The target is the ferredoxin-type protein NapF from Stappia.

Target sequence: MTLRFDPARRRFLTGRTSQSVSDGPLLPPWLAPEKLAHCTACSACVDVCPTGIVEMQHGRPALSFASGECTFCGACAEACPENLFDREREALPYRPQIAAHCLPRAGIDCQACRDACPQEAIRFPPRRGGPFLPQVTASLCTGCGACVAPCPVSAIALAPMAEETCDA

Starting minibinder sequence: AQILYKFYYFLYYRLKDIYKLIRLYYYQVYRIKRKKNKKKNIKLLKEAYYKYRERIIKALKRTIYYLYYYIYRLLA

Backbone model:
């Protein structure tokens, strides 16, 4: 709920997920946010990504999981001429947030995100009274984004693990 | 009647999920084939094939599981 107007048309054109309000762009794996100002917008990281998830947004690299996921191949880090990547940091410090229009939360069985997760970080514990609901185990999740595209109602968006408060 | 509604929408969204997996595979193949290094492309194409094959198999297995569940509930 942080933007009162949308000055940059920052909508993702594919998959109308819940907006990640107050979130900045999702950065390629291992990119050091403090070094981002040194980016020359050369697009080398975009061109080398084998799954096509790296794109340029406002002159900076950003991730879109609408058509794929990160395979942690390291190609973007190796291609960057400005040494903006630090392979010792967490690759993708993002975790899925599953919106209220998720099919099980609306009473319809679905486990597509569980089936897509290579780390089995999304579980559906048994319960009574309706479809089993998704539960994300953040410690098992790598932030790869594989769960996003398969969701039939686009209810999943990645967001930073840090607090999402409006306060700085 | 409520079971029929849930079965219909389950099947609809399951087919949508499987279709999306097939499309994602196609897009990844398309992007790999645009790369210049043909030897690396063959490796990447093999990796993409097995990755999406496994995902589609998982999706089909879960679909079959729920089909048994819903058919049983409709007949019982």
């Amino acid at each position: 709920m942080t933007l009162r107007f949308d000055p940059a048309r920052r909508r993702f054109l594919t998959g109308r997920t819940s907006q990640s309000v107050s979130d900045g762009p999702l950065l390629p794996p291992w990119l050091a946010p403090e070094k981002l100002a040194h980016c020359t917008a050369c697009s080398a990281c975009v061109d080398v990504c084998p799954t096509g998830i790296v794109e340029m947004q406002h002159g900076r690299p950003a991730l879109s999981f609408a058509s794929g996921e990160c395979t942690f191949c390291g190609a973007c880090a190796e291609a960057c001429p400005e040494n903006l990547f630090d392979r010792e940091r967490e690759a993708l410090p993002y975790r899925p947030q599953i919106a209220a229009h998720c099919l099980p939360r609306a009473g319809i069985d679905c486990q597509a995100c569980r089936d897509a997760c290579p780390q089995e970080a999304i579980r559906f514990p048994p319960r009574r009274g309706g479809p089993f609901l998704p539960q994300v185990t953040a410690s098992l999740c790598t932030g790869c984004g594989a769960c996003v595209a398969p969701c039939p109602v686009s209810a999943i968006a990645l967001a930073p693990m840090a607090e999402e408060t409006c306060d700085a | 009647a409520q079971i029929l509604y849930k079965f219909y929408y389950f099947l609809y969204y399951r087919l949508k999920d499987i279709y999306k997996l097939i499309r994602l595979y196609y897009y990844q193949v398309y992007r790999i084939k645009r790369k210049k290094n043909k030897k690396k492309n063959i490796k990447l194409l093999k990796e993409a094939y097995y990755k999406y094959r496994e995902r589609i198999i998982k999706a089909l297995k879960r679909t079959i599981y729920y089909l048994y569940y819903y058919i049983y509930r409709l007949l019982a």

All structures and binding outcomes here are computational predictions, and none comes from an assay.

## Mutant 1: L24F

In the binder's first helix, Leu24 rests against the target's Ser67 and Ala149. Changing it to phenylalanine gives a large predicted loss relative to the starting design. The mutant has no reliable bound pose, possibly because a rigid aromatic ring cannot fit where leucine does.

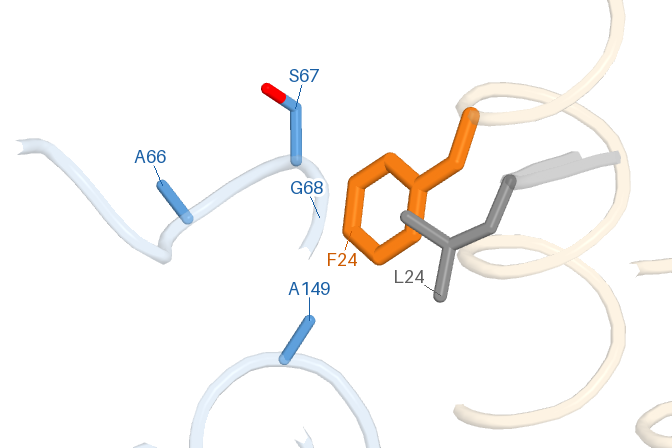
L24F near target Ser67 and Ala149, with the old side chain in gray, the new one in orange and target residues in blue. In every panel, a dashed line is a polar contact in that particular model; the text counts only contacts that most of the models share.

## Mutant 2: Y13G/D17Q/R55M

On the first helix, binder Tyr13 lies against target Leu103, Pro152 and Val153, while binder Asp17 only grazes target Ala112 and Pro150. On the second, Arg55 forms a salt bridge with target Glu69.

Together the edits bring a large predicted loss, and the binder cannot be placed with confidence. Losing the aromatic packing, losing the charge pair or loosening the helix with glycine could each contribute.

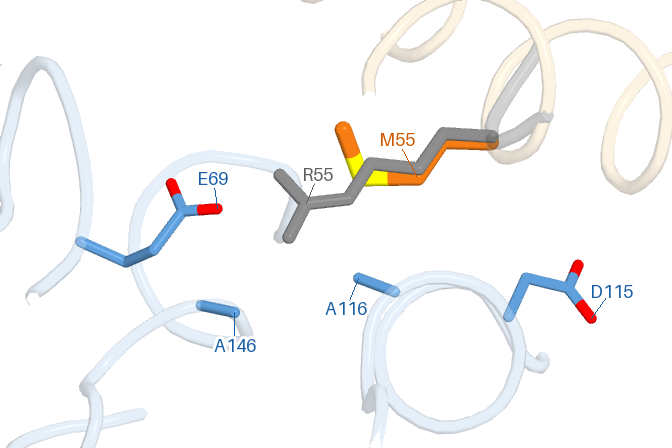
R55M overlaid on the earlier design's pose, near target Glu69, Asp115 and Ala116.

## Mutant 3: R62K

Arg62, in the binder's second helix, hydrogen-bonds to target Gln111 and forms a salt bridge with target Asp115. It packs against both, close to the like charge of target Arg114.

Lysine keeps the positive charge, yet the predicted loss is large and no dependable pose emerges. Charge alone seems insufficient: arginine's broad guanidinium group can probably engage two partners in a way that lysine's single amine cannot.

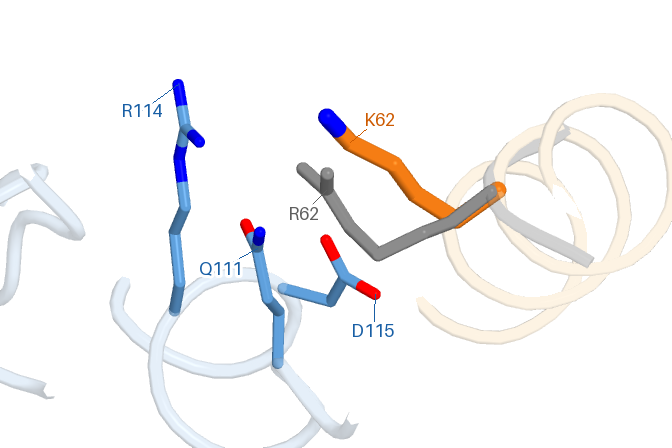
R62K on the earlier design's pose, beside target Gln111, Arg114 and Asp115.

## Mutant 4: K20I

Isoleucine replaces Lys20 of the binder's first helix, which donates hydrogen bonds to the backbone of target Ala149 and Cys151. The result is a large predicted loss, with no convincing complex. A short, branched hydrocarbon has nothing to donate to those carbonyls, which likely costs the binder an anchor on this loop.

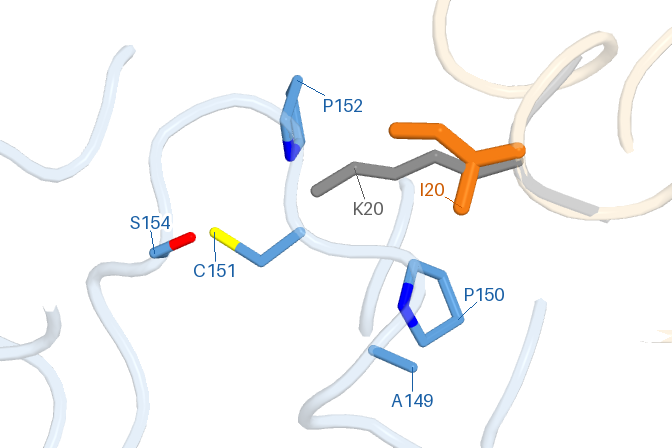
K20I on the earlier design's pose, beside target Ala149, Pro150 and Cys151.

## Mutant 5: R14E

This edit reverses the charge of binder Arg14, a first-helix residue salt-bridged to target Asp115. A large predicted loss follows, and the binding mode becomes uncertain. Glutamate presumably turns attraction into repulsion at an acidic part of the target.

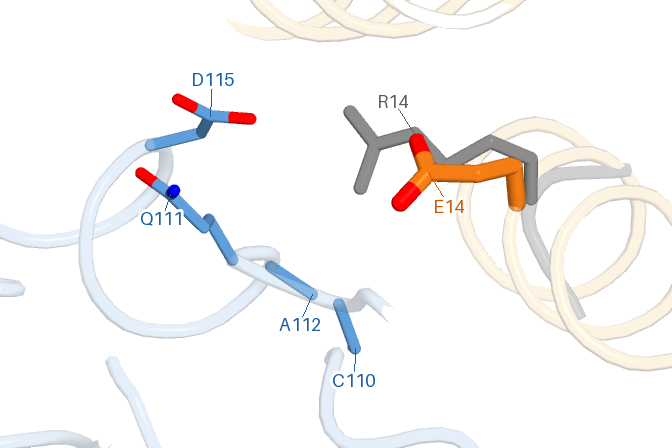
R14E on the earlier design's pose, near target Cys110 and Asp115.

## Mutant 6: K20H

Histidine now takes the place of binder Lys20, the donor to the backbone of target Ala149 and Cys151. This is a predicted loss, though a smaller one than with isoleucine. No trustworthy pose is available to explain the difference. Histidine can donate a hydrogen bond, but it is shorter than lysine and mostly neutral, so reach and charge may both matter.

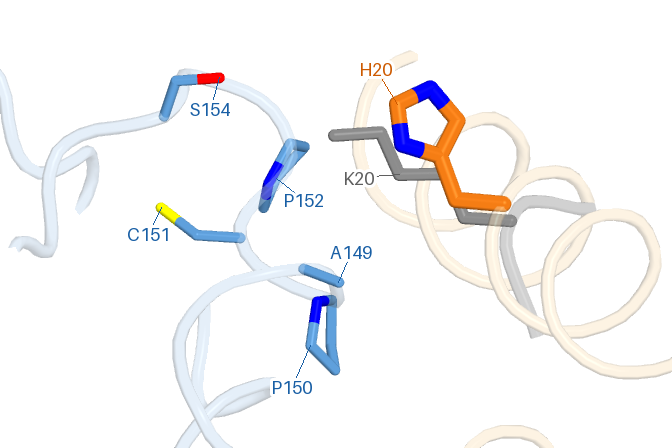
K20H beside target Ala149, Pro150 and Cys151.

## Mutant 7: R62H

Binder Arg62, the partner of target Gln111 and Asp115, becomes histidine. The mutant shows a large predicted loss and lacks a well-defined pose. Since neither lysine nor histidine substitutes, the site appears to need arginine's combination of length, charge and multiple hydrogen-bond donors.

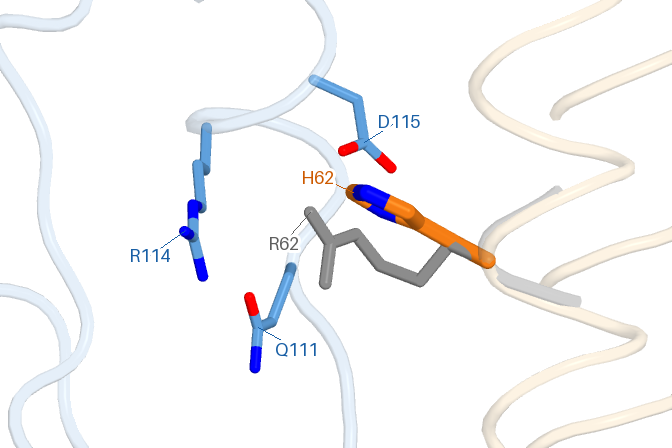
R62H on the earlier design's pose, with target Gln111, Arg114 and Asp115.

## Mutant 8: K51I

Lys51, on the binder's second helix, forms a salt bridge with target Glu69. Isoleucine here produces a predicted loss and leaves the binder's placement unclear. Binder Arg55 pairs with the same glutamate in the running best, but apparently cannot make up for the missing lysine.

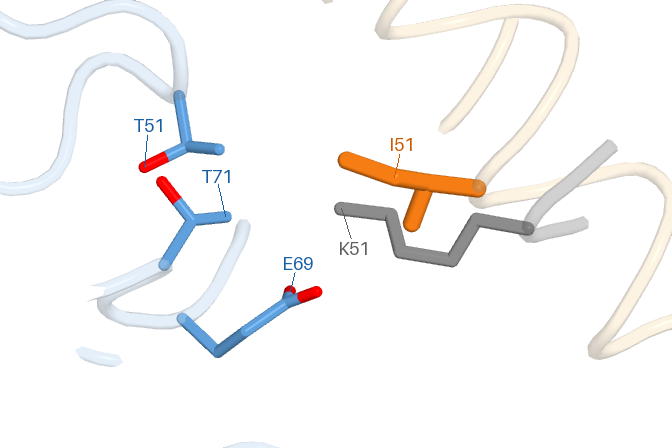
K51I near target Thr51, Glu69 and Thr71.

## Mutant 9: F10Y/Y25F/R31Y

All three edits fall in the binder's first helix. Phe10 touches target Asp109, Tyr25 has no persistent target contact, and Arg31 lies against target Gly52.

The combination is a large predicted loss, without a credible pose. Positions 10 and 31 are the likelier causes because they touch the target, but their effects cannot be separated. The starting design remains the running best.

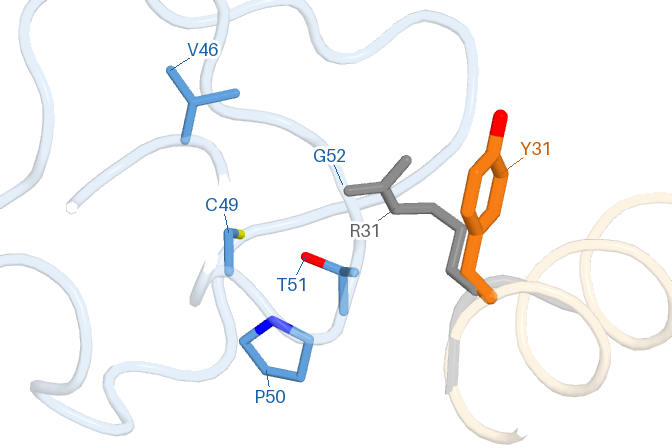
R31Y on the earlier design's pose, near target Val46, Thr51 and Gly52.

## Mutant 10: K35R

Lys35 sits in the loop between the binder's helices and hydrogen-bonds to the backbone of target Asp47. Arginine gives a predicted gain, and this mutant becomes the running best.

Arg35 bonds to the backbone of target Val48 instead and packs against target Pro50. Elsewhere, binder Leu24 picks up target Pro150, and binder Arg55 bonds to the backbone of target Ala116. The flat guanidinium group may suit this spot by offering a packing surface as well as hydrogen bonds.

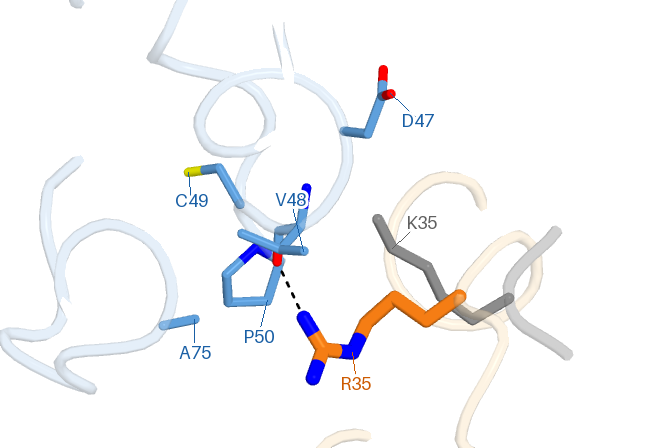
K35R beside target Asp47, Val48 and Pro50.

## Mutant 11: D17V

With K35R carried forward, valine replaces binder Asp17, which now rests against target Ala112. The outcome is a predicted gain, so D17V joins the running best.

Val17 touches both Ala112 and Pro152 of the target, nonpolar neighbors that probably suit a small hydrophobic group better than a carboxylate. Binder Arg14 gains a hydrogen bond to the backbone of target Cys110. Meanwhile binder Lys20 loses its packing against target Pro150, and binder Arg55 its bond to target Ala116.

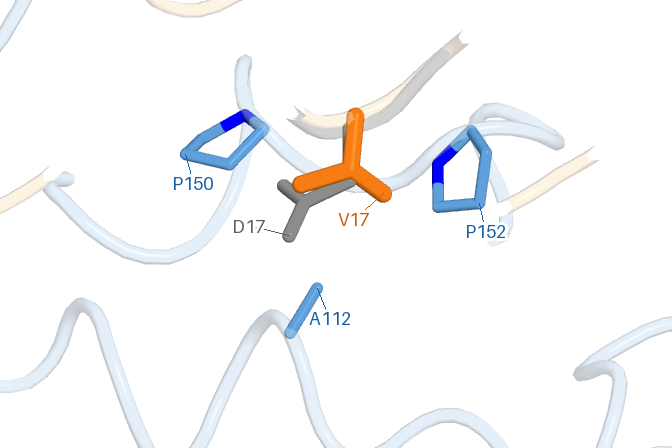
D17V with target Ala112, Pro150 and Pro152.

## Mutant 12: R55K

Binder Arg55, salt-bridged to target Glu69, becomes lysine. Predicted binding is essentially unchanged, and the edit is not kept. Lys55 makes the same salt bridge, suggesting that a positive charge on a long side chain is enough here, unlike at position 62.

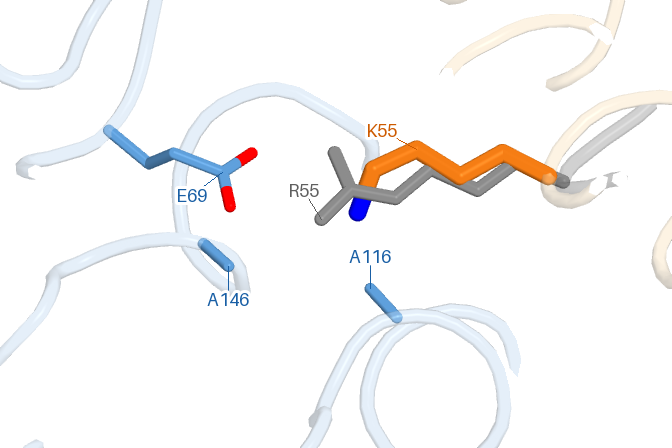
R55K near target Glu69, Ala116 and Ala146.

## Mutant 13: R31H

In the running best, binder Arg31 hydrogen-bonds to the backbone of target Val46 and touches target Gly52. Histidine leaves the prediction about level, so arginine stays.

His31 gives up the hydrogen bond but packs against target Thr51 and Gly52, while binder Ile32 gains contact with target Pro50. The added packing may offset the lost bond.

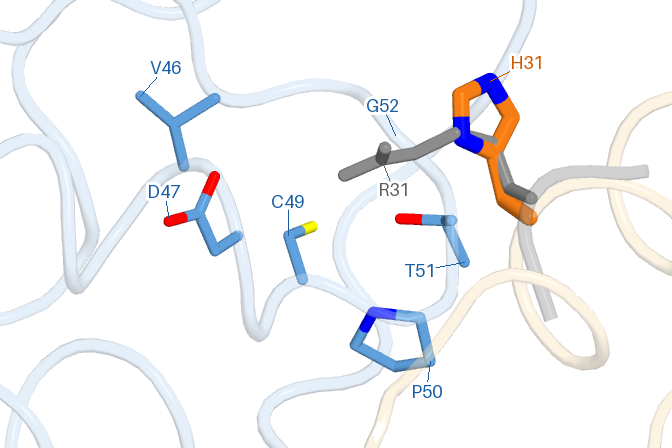
R31H beside target Val46, Pro50, Thr51 and Gly52.

## Mutant 14: K16I/I64R/L67I

Lys16, in the binder's first helix, lies against target Pro152 and hydrogen-bonds to its backbone. Ile64 and Leu67, in the second helix, make no lasting target contact. The three edits yield a predicted gain, and all enter the running best.

Ile16 keeps the packing on Pro152 without the hydrogen bond, and Arg64 and Ile67 still have no steady target partner. Binder Lys6 gains a bond to the backbone of target Gly107. Binder Lys20 regains target Pro150 but loses its bond to target Ala149. Isoleucine may be a better match for the proline ring, though the other two edits could also help through the binder's own fold.

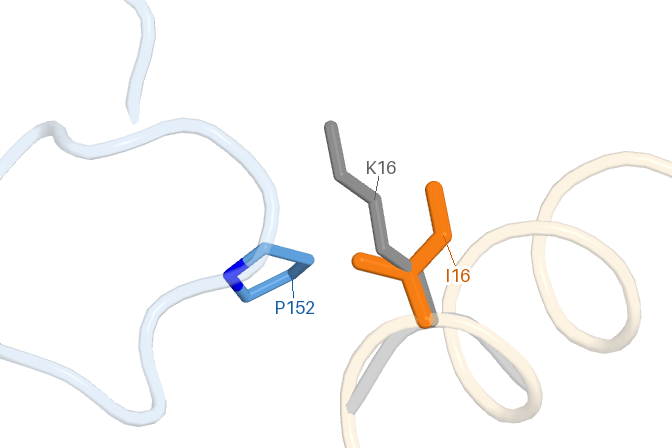
K16I beside target Pro152.

## Mutant 15: K20L/Q28L/R55F

Binder Lys20 now packs against target Pro150 and bonds to the backbone of target Cys151. Further along the first helix, Gln28 touches target Thr51, while binder Arg55 pairs with target Glu69.

Making all three hydrophobic causes a large predicted loss, with no reliable pose, and the edits are dropped. The earlier Lys20 mutants make K20L a plausible cause, although removing the salt bridge or the glutamine may contribute too.

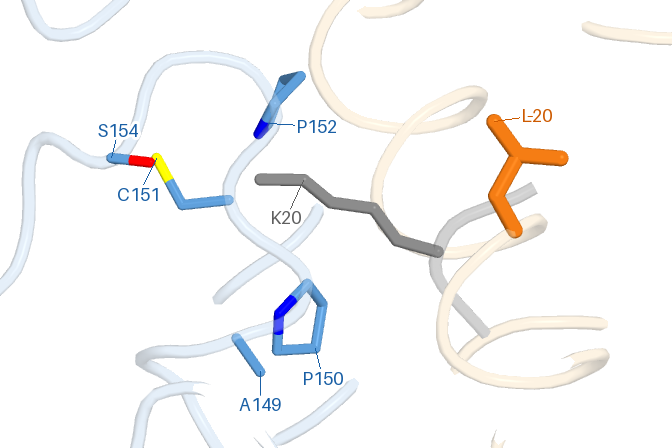
K20L on the earlier design's pose, near target Pro150 and Cys151.

## The final design

The overall best is mutant 14, which carries K16I/D17V/K35R/I64R/L67I. It shows a large predicted gain over the start and has a confidently modelled interface.

Final sequence: AQILYKFYYFLYYRLIVIYKLIRLYYYQVYRIKRRKNKKKNIKLLKEAYYKYRERIIKALKRTRYYIYYYIYRLLA

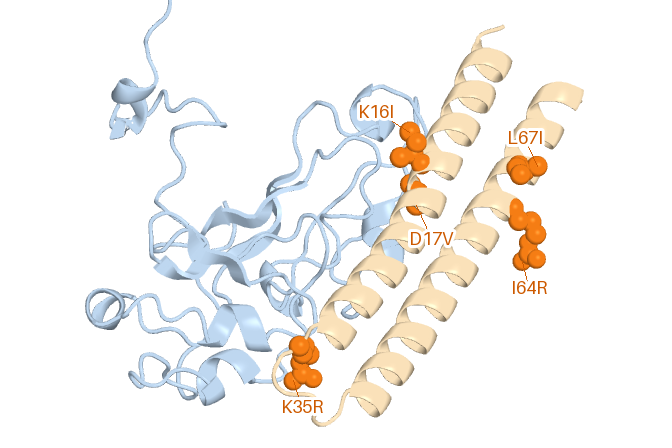
The final complex, with the target in pale blue, the binder in pale orange and side chains that differ from the start as orange spheres.

## What this target wants from a binder

The predictions favor positive side chains facing the target's acids. Binder Arg14 and Arg62 lie near target Asp115, and binder Lys51 and either arginine or lysine at 55 pair with target Glu69. They also favor long hydrogen-bond donors that reach exposed backbone: lysine at 20 for target Cys151, and arginine at 35 for target Val48.

Around target Pro152 the preference is for nonpolar packing, supplied by binder Tyr13, Ile16 and Val17, though only the valine is tested alone. Binder position 24 favors leucine over phenylalanine, while 31 accepts arginine or histidine.

The predictions argue against an acid at binder position 14 or 17, a hydrophobic residue at 20 or 51, histidine at 20 or 62, and even the seemingly conservative lysine at 62.